User: The target is an RNA pseudouridylate synthase from Actinomycetes: MPPKSPLPPRHGLQAAWVRTPDRDPHNALPWPTMRDFLLDKLGPARDFVDAMLERGEFVDERGRPWTGREVYRPHTFVWFHRELRDEAEVPGELTVIHRDDRIVVLDKPHFLSTIPRGRHVVQSAVVKARRMLDLPELSTAHRLDRGTAGVLLMTTEQRWRAAYHSIFRQPTTRKVYEVVAPVDPRLRFPVRVSSHLTKEVGVLQAERLEREPNAHTDIHLLEERGGWGRYEARPVTGKTHQIRMHFLELGIPLHNDPLYPEVRPTPIDDFSAPLGLLARELHFVDPVDGTERHFVSPRHLPWPTTPAPARDERAE

The starting design is a 66-residue minibinder: PSRMELFQILVQYHWLLLYLEKKVAELKADGKDQAAYERYKRMLDQADLEASQITDDTGVNLDNPD

Co-folded model of the target and the binder:
């Protein structure tokens, strides 16, 4: 855990930090100065690092600027604010379904990242909501994939974070998703899909392994139209990309999925193909007051206007 | 990886993206090397996509890891 940040939040974003490693008496440290550490750790952006050092924008735990000429110190935090970008505005509204003293429930549009990541910083649900609601401690209890729209639960203060995060381990918590994917008449519904899923840091796709299942999704077909199906998916577990992978395993990958079955790179400002996945409902027992909570997105997934892809490509 | 390690990876990507964005903008403005521009643009888009996938198993916001 880092010490309390010496920098106040800026633009709905908390200060970032890097930390010098522990020093082993038998280990030669490669950095004679704090500047050398910063250049090595923060990579090829040397001009940005030196400009920030000149402006006093790296600070110590007391808010005092690092010059960079200081002798290297192990176990030391360096604090700063991340540089902001001009980001393409994500279309669609981020709206508030519910707000009380402990929680905020949002209806997230497609393409809006839940948390600041990569080039999606101010165009993220947490950052936008912090600014919109003037709640600088607002934090998410879970995340939706960038492409996924729907119900998103957040906490208003640090003291509530652990309690509301814990609901996703409780059997009384129910998540209901709407999905658009192709119809395959060989499949029978309802069905539970079970498999072992993993996701490695830095790898875009989740991976299925031949091991004891750790992920379970109940799937119902609700309606068919023109080779497309509207499904209800109820994940029992919460593995990364679980619903997307389980539909792929059935041979009916989600409409407009940029990662499954294969990665299709999409420009950061291309909002033309929303993922056919909506977090429609969240039900849980409030961990603080014991009341039943139920939140529903008013959104709908549109029916595709293009033909559904062919099933069973091997015969073709 | 620990939450602190994941946060350090996230910070490293932030700085990589700043560099790649600057490089892409310079090559676009210069206009003299279309192949380099396209190469750096692909590097930028790939790094952005990789960074967007970083999270811990809990899904808690690593930006404020209480």
């Amino acid at each position: 855990m880092p010490p309390k940040s010496p920098l106040p939040p800026r633009h709905g974003l908390q200060a970032a930090w890097v930390r010098t490693p522990d020093r082993d008496p038998h280990n030669a440290l490669p950095w004679p100065t704090m500047r050398d550490f910063l250049l090595d750790k923060l990579g090829p952006a040397r001009d940005f690092v030196d400009a920030m050092l000149e402006r006093g924008e790296f600070v110590d735990e007391r808010g005092r600027p690092w010059t960079g000429r200081e002798v290297y110190r192990p176990h030391t935090f360096v604090w700063f604010h991340r540089e902001l970008r001009d980001e393409a505005e994500v279309p669609g509204e981020l709206t508030v379904i519910h707000r009380d003293d402990r929680i905020v429930v949002l209806d997230k549009p497609h393409f809006l990242s839940t948390i600041p990541r990569g080039r999606h910083v101010v165009q993220s649900a947490v950052v936008k909501a912090r600014r919109m609601l003037d709640l600088p401690e607002l934090s998410t209890a879970h995340r939706l994939d960038r492409g996924t729209a729907g119900v998103l639960l957040m906490t208003t203060e640090q003291r509530w974070r652990a309690a509301y995060h814990s609901i996703f381990r409780q059997p009384t918590t129910r998540k209901v998703y709407e999905v658009v994917a192709p119809v395959d008449p060989r499949l029978r519904f309802p069905v539970r899909v079970s498999s072992h899923l993993t996701k490695e840091v830095g790898v875009l796709q989740a991976e299925r392994l031949e091991r004891e299942p750790n992920a379970h999704t109940d799937i119902h077909l609700l309606e068919e139209r023109g080779g497309w199906g509207r499904y209800e998916a109820r994940p029992v577990t919460g593995k990364t990309h679980q619903i997307r992978m389980h539909f792929l395993e059935l041979g009916i990958p989600l409409h407009n999925d940029p990662l499954y079955p294969e990665v299709r790179p999409t420009p950061i400002d291309d909002f033309s193909a929303p993922l056919g996945l909506l977090a429609r409902e969240l039900h849980f027992v409030d961990p603080v007051d014991g009341t039943e909570r139920h939140f529903v997105s008013p959104r709908h997934l549109p029916w595709p206007t293009t033909p559904a892809p062919a099933r069973d490509e091997r015969a073709e | 990886p620990s939450r602190m390690e994941l946060f350090q990876i996230l910070v490293q990507y932030h700085w990589l993206l700043l560099y790649l964005e600057k490089k892409v903008a310079e090559l676009k403005a210069d206009g003299k090397d279309q192949a380099a521009y396209e190469r750096y643009k692909r590097m930028l888009d790939q790094a952005d996509l990789e960074a967007s996938q970083i999270t811990d198993d809990t899904g808690v916001n690593l930006d404020n890891p209480d």

How does it sit on the target?

Model: All structures and binding changes here are computed predictions, not measurements. The binder's first helix runs past target Trp17 and sets its own Trp15 in a hydrophobic pocket. The second helix lies along the target loop bearing Arg117 and Arg119, and an acidic tail reaches other target arginines. This is the initial working design.

User: What does Q12E do to binding?

Model: Nothing notable; predicted binding holds steady. Gln12, in the binder's first helix, hydrogen-bonds to the backbone of target Lys41, whereas glutamate forms a salt bridge with that lysine. One polar link seems to substitute for another, and the edit is not kept.

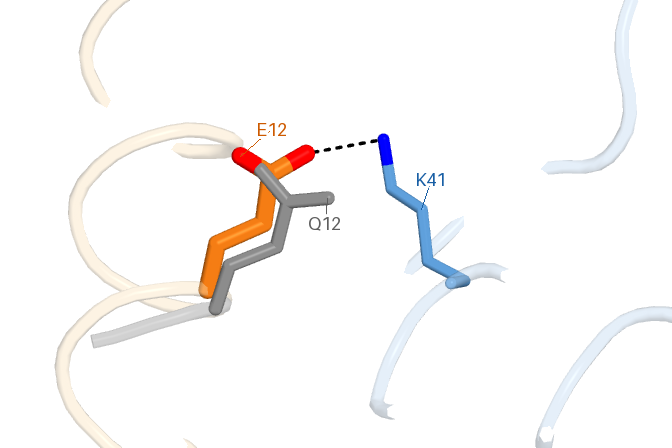
Q12E beside target Lys41, with the old side chain gray, the new one orange and the target blue. These views use one predicted model apiece and draw its polar contacts as dashes; only those that persist from model to model count as bonds in the text.

User: Rank E21P/E50L/Q53R against the working design: which binds more strongly?

Model: The working design is predicted to, so it stays. Proline removes binder Glu21's salt bridge to target Arg85 and may distort the first helix. In the second helix, Leu50 finds no lasting partner, and position 53 trades a hydrogen bond with target His241 for one to the Gly202 backbone. The binder shifts, and no single edit can be blamed.

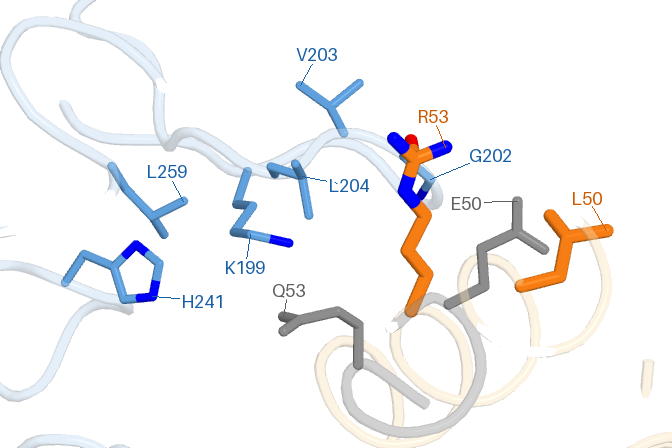
Q53R and E50L near target Gly202, Leu204 and His241.

User: Is F7W likely to hurt the interaction?

Model: No, the modelled interaction stays about the same. Either ring at this first-helix position rests against target Ala16 and Trp17. Tryptophan adds a hydrogen bond to the latter's backbone without evident benefit, so phenylalanine remains.

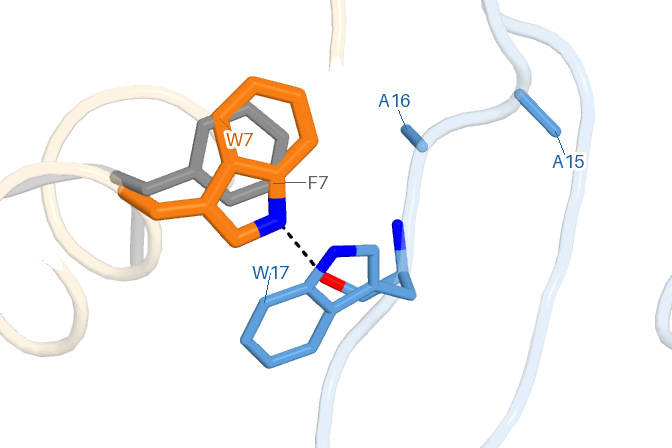
F7W beside target Ala15, Ala16 and Trp17.

User: Explain what L6P/Q12M/N61Y does to binding.

Model: It impairs predicted binding and is dropped. In the first helix, Pro6 loses leucine's contact with target Val201, and Met12 loses the hydrogen bond to target Lys41. The binder shifts, with tail residue 61 moving from target Ile115 to His165 and Gly238. Proline may unsettle the helix, but its effect is not isolated.

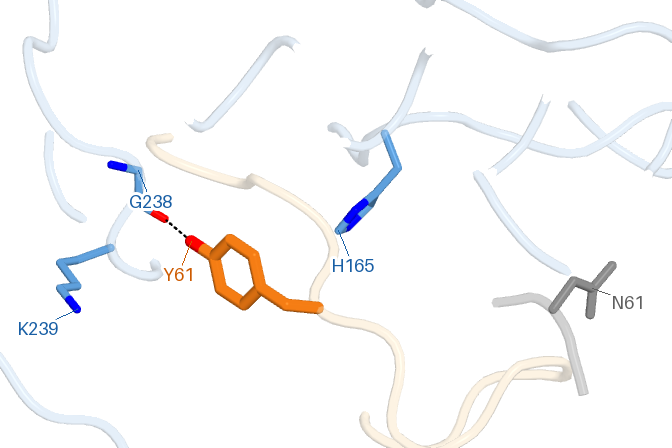
N61Y near target His165, Gly238 and Lys239, with the old binder laid onto the new pose.

User: Would D48F/S52D/I54Q help or hurt?

Model: It is predicted to hurt badly and is discarded. Beforehand, in the binder's second helix, Asp48 hydrogen-bonds to the backbone of target Arg119, Ser52 grazes target Arg117, and Ile54's backbone bonds to that same Arg117. The variant cannot be placed reliably, so its contacts are unknown. Losing Asp48's polar link to this basic loop is one possible cause.

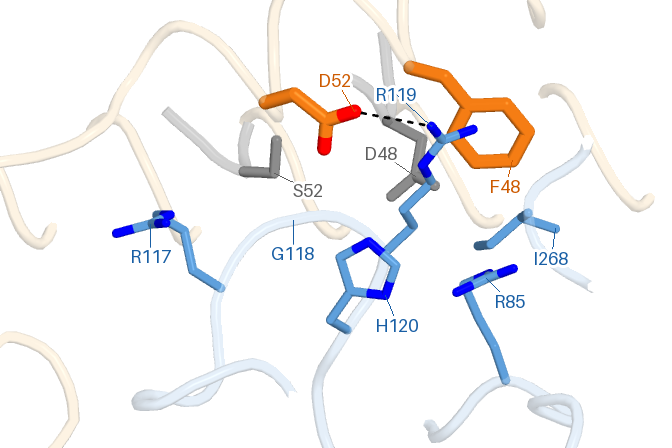
D48F and S52D with target Arg117, Arg119 and His120.

User: What does Q46R do to binding?

Model: Predicted binding hardly changes, so the edit is left out. Arginine lies against target Leu204, which the second-helix glutamine only brushes. Binder Asp48 and Asp63 also gain salt bridges, yet these additions bring no clear advantage.

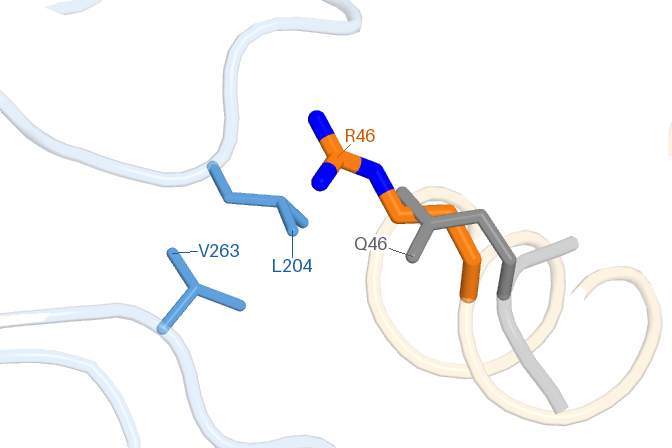
Q46R near target Leu204 and Val263.

User: Which binds more strongly, the D66W variant or the working design?

Model: Neither; they look equivalent in the predictions, and Asp66 stays. This last binder residue hydrogen-bonds to target Gln158 and pairs with Arg161. Tryptophan instead touches target Met1, Pro2 and Trp17, holding Arg161 through its own backbone. The new packing may offset the lost charge pair.

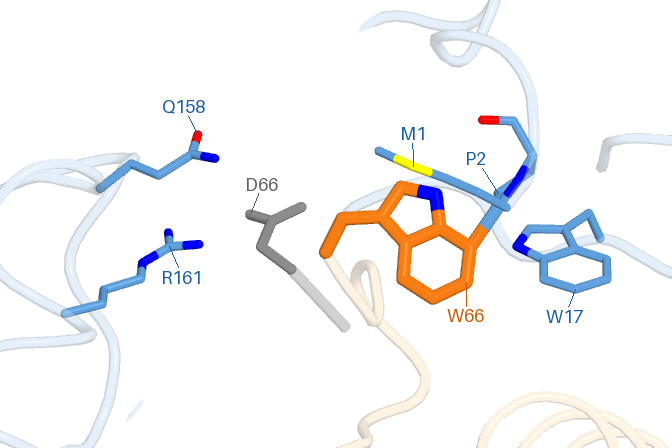
D66W among target Met1, Pro2, Trp17, Gln158 and Arg161.

User: Is L10M likely to hurt?

Model: No, binding is expected to stay about the same. This first-helix side chain switches from target Arg117 to Arg82, plausibly a like-for-like contact, since either arginine offers a hydrocarbon stem. The working design keeps leucine.

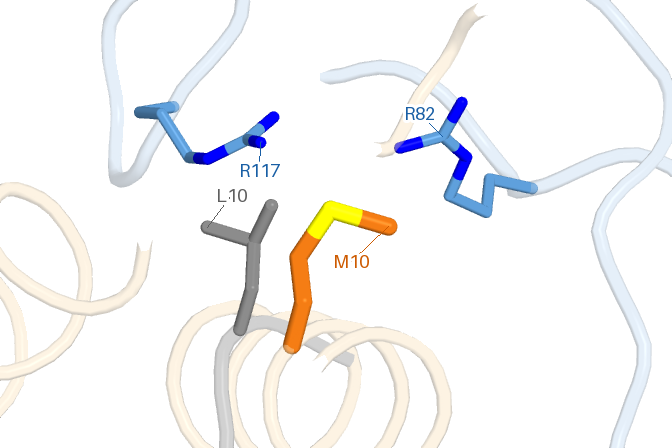
L10M with target Arg82 and Arg117.

User: Explain what D66N does to binding.

Model: It leaves computed binding essentially unchanged and is not adopted. Asparagine gives up the links to target Gln158 and Arg161 and touches Met1 instead. Together with D66W, this suggests that the terminal salt bridge is simply dispensable.

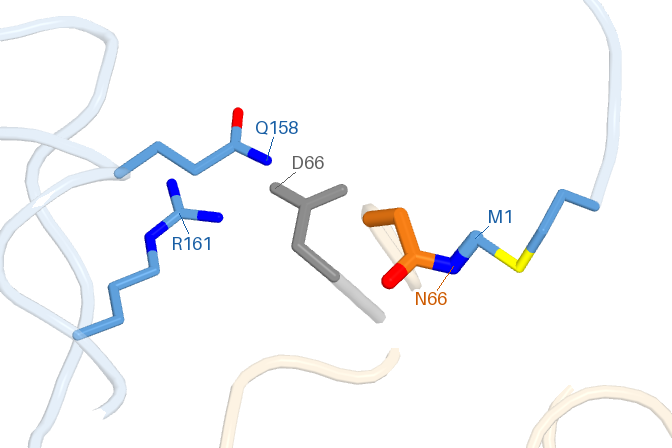
D66N with target Met1, Gln158 and Arg161.

User: Would F7Y/H14Y/S52M help or hurt?

Model: It is predicted to help greatly, and this variant becomes the working design. In the first helix, Tyr7 adds a hydrogen bond to the backbone of target Trp17. Binder Tyr14 keeps histidine's contact with target Arg82, reaches Arg85 and Val121, and hydrogen-bonds to the Glu83 backbone. In the second helix, Met52 lies against target Arg117, which serine scarcely reaches.

The longer side chains may fill gaps along the arginine stems while the hydroxyls satisfy exposed backbone. Because the edits arrive together, none can take sole credit.

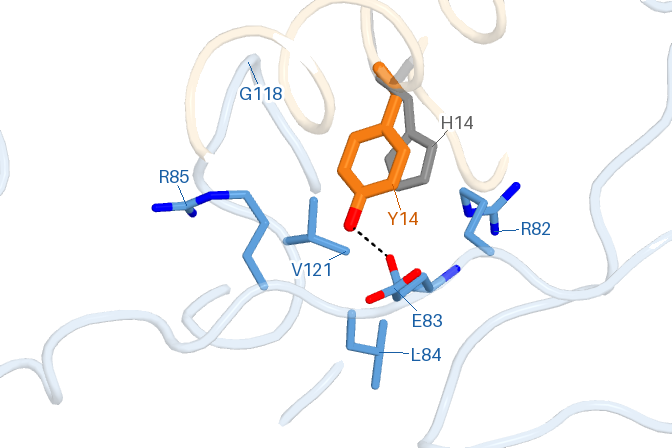
H14Y among target Arg82, Glu83, Arg85 and Val121.

User: What does E21D/D56W/D63W do to binding?

Model: It weakens predicted binding and is set aside. The binder's shorter Asp21 keeps the salt bridge to target Arg85 but loses the one to Arg119. Trp56, in the second helix, still touches target Arg117 but cannot pair with its charge. Trp63, in the tail, trades a salt bridge with target Arg130 for packing around Leu84, Pro116 and Val121. Added bulk seems a poor substitute for these charge pairs taken together.

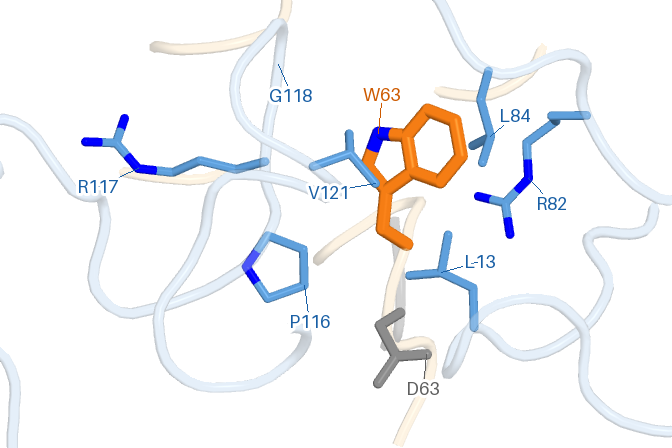
D63W among target Leu13, Arg82, Leu84, Pro116 and Val121.

User: Rank Y7A against the working design.

Model: Their predicted binding looks equivalent, so Tyr7 stays. Alanine loses the hydrogen bond to target Trp17 and hardly reaches it, while binder Gln8 picks up a bond to that backbone. The ring appears dispensable, which points to H14Y, S52M or both as the source of the earlier gain.

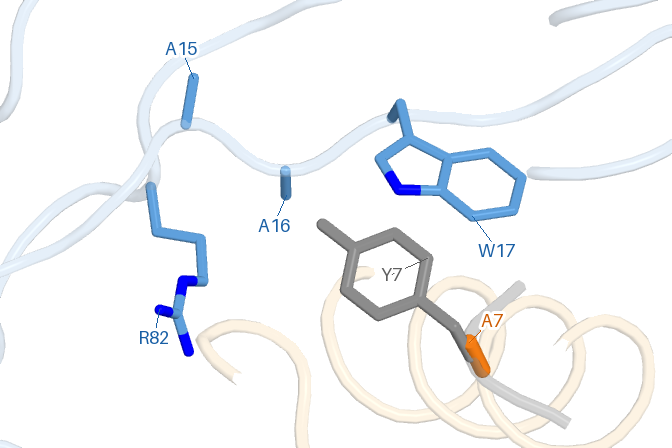
Y7A near target Ala16, Trp17 and Arg82.

User: Is Y7R/Y19W/N61E likely to hurt?

Model: Yes, predicted binding falls sharply, and the working design stands. Binder Arg7 touches target Trp17 without tyrosine's hydrogen bond. Trp19, further along the first helix, retains target Pro44 and Ala45 and adds a bond to the Pro44 backbone. Tail residue 61 leaves target Ile115 and Pro116 for His165. The binder shifts, losing second-helix contacts with target Ile115 and Arg117, though these changes do not clearly explain so large a fall.

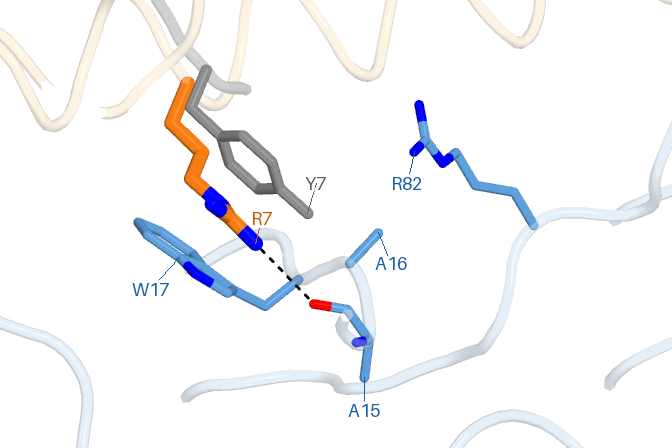
Y7R near target Ala16, Trp17 and Arg82.

User: Explain what W15F does to binding.

Model: It enhances predicted binding and is carried forward. From the first helix, phenylalanine contacts target Leu42, Ala45, Val49, Met52, Phe58 and Phe80 as tryptophan does, giving up only Phe48. Binder Val11 and Tyr14 now meet target Phe80 too, so the smaller ring may let the helix settle more snugly.

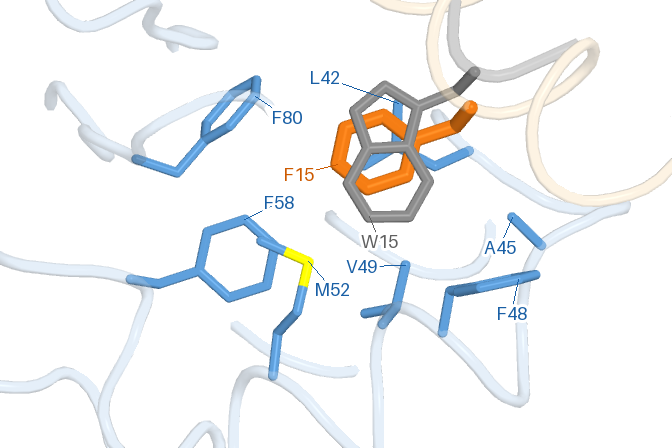
W15F among target Leu42, Ala45, Phe48, Val49, Met52, Phe58 and Phe80.

User: Which design is best overall?

Model: The one carrying F7Y/H14Y/W15F/S52M, with a confidently modelled interface and far stronger predicted binding than the start: PSRMELYQILVQYYFLLLYLEKKVAELKADGKDQAAYERYKRMLDQADLEAMQITDDTGVNLDNPD

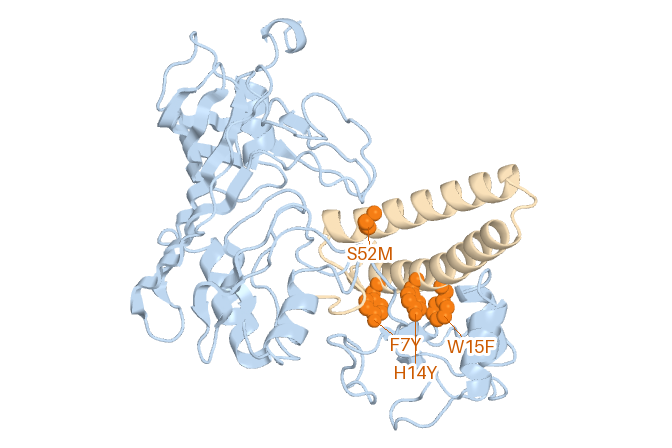
The final complex, with the target pale blue, the binder pale orange and the F7Y/H14Y/W15F/S52M side chains as orange spheres.

User: What does this target want from a binder?

Model: The predictions favor an aromatic anchor at binder position 15, with phenylalanine suiting the hydrophobic pocket better than tryptophan. They also favor tyrosine at 14, reaching target Arg82 and the Glu83 backbone, together with methionine at 52 against target Arg117, although their separate contributions are unknown.

Around these, they favor keeping binder Glu21, Asp48, Asp56 and Asp63 facing the target's arginines, and Asn61 beside target Pro116. Binder positions 7 and 66 tolerate quite different side chains, and the single edits at 10, 12 and 46 change little.

The predictions disfavor prolines in the first helix, bulky aromatics in place of those interface acids, and combinations that displace the binder, though each warning rests on variants with several edits.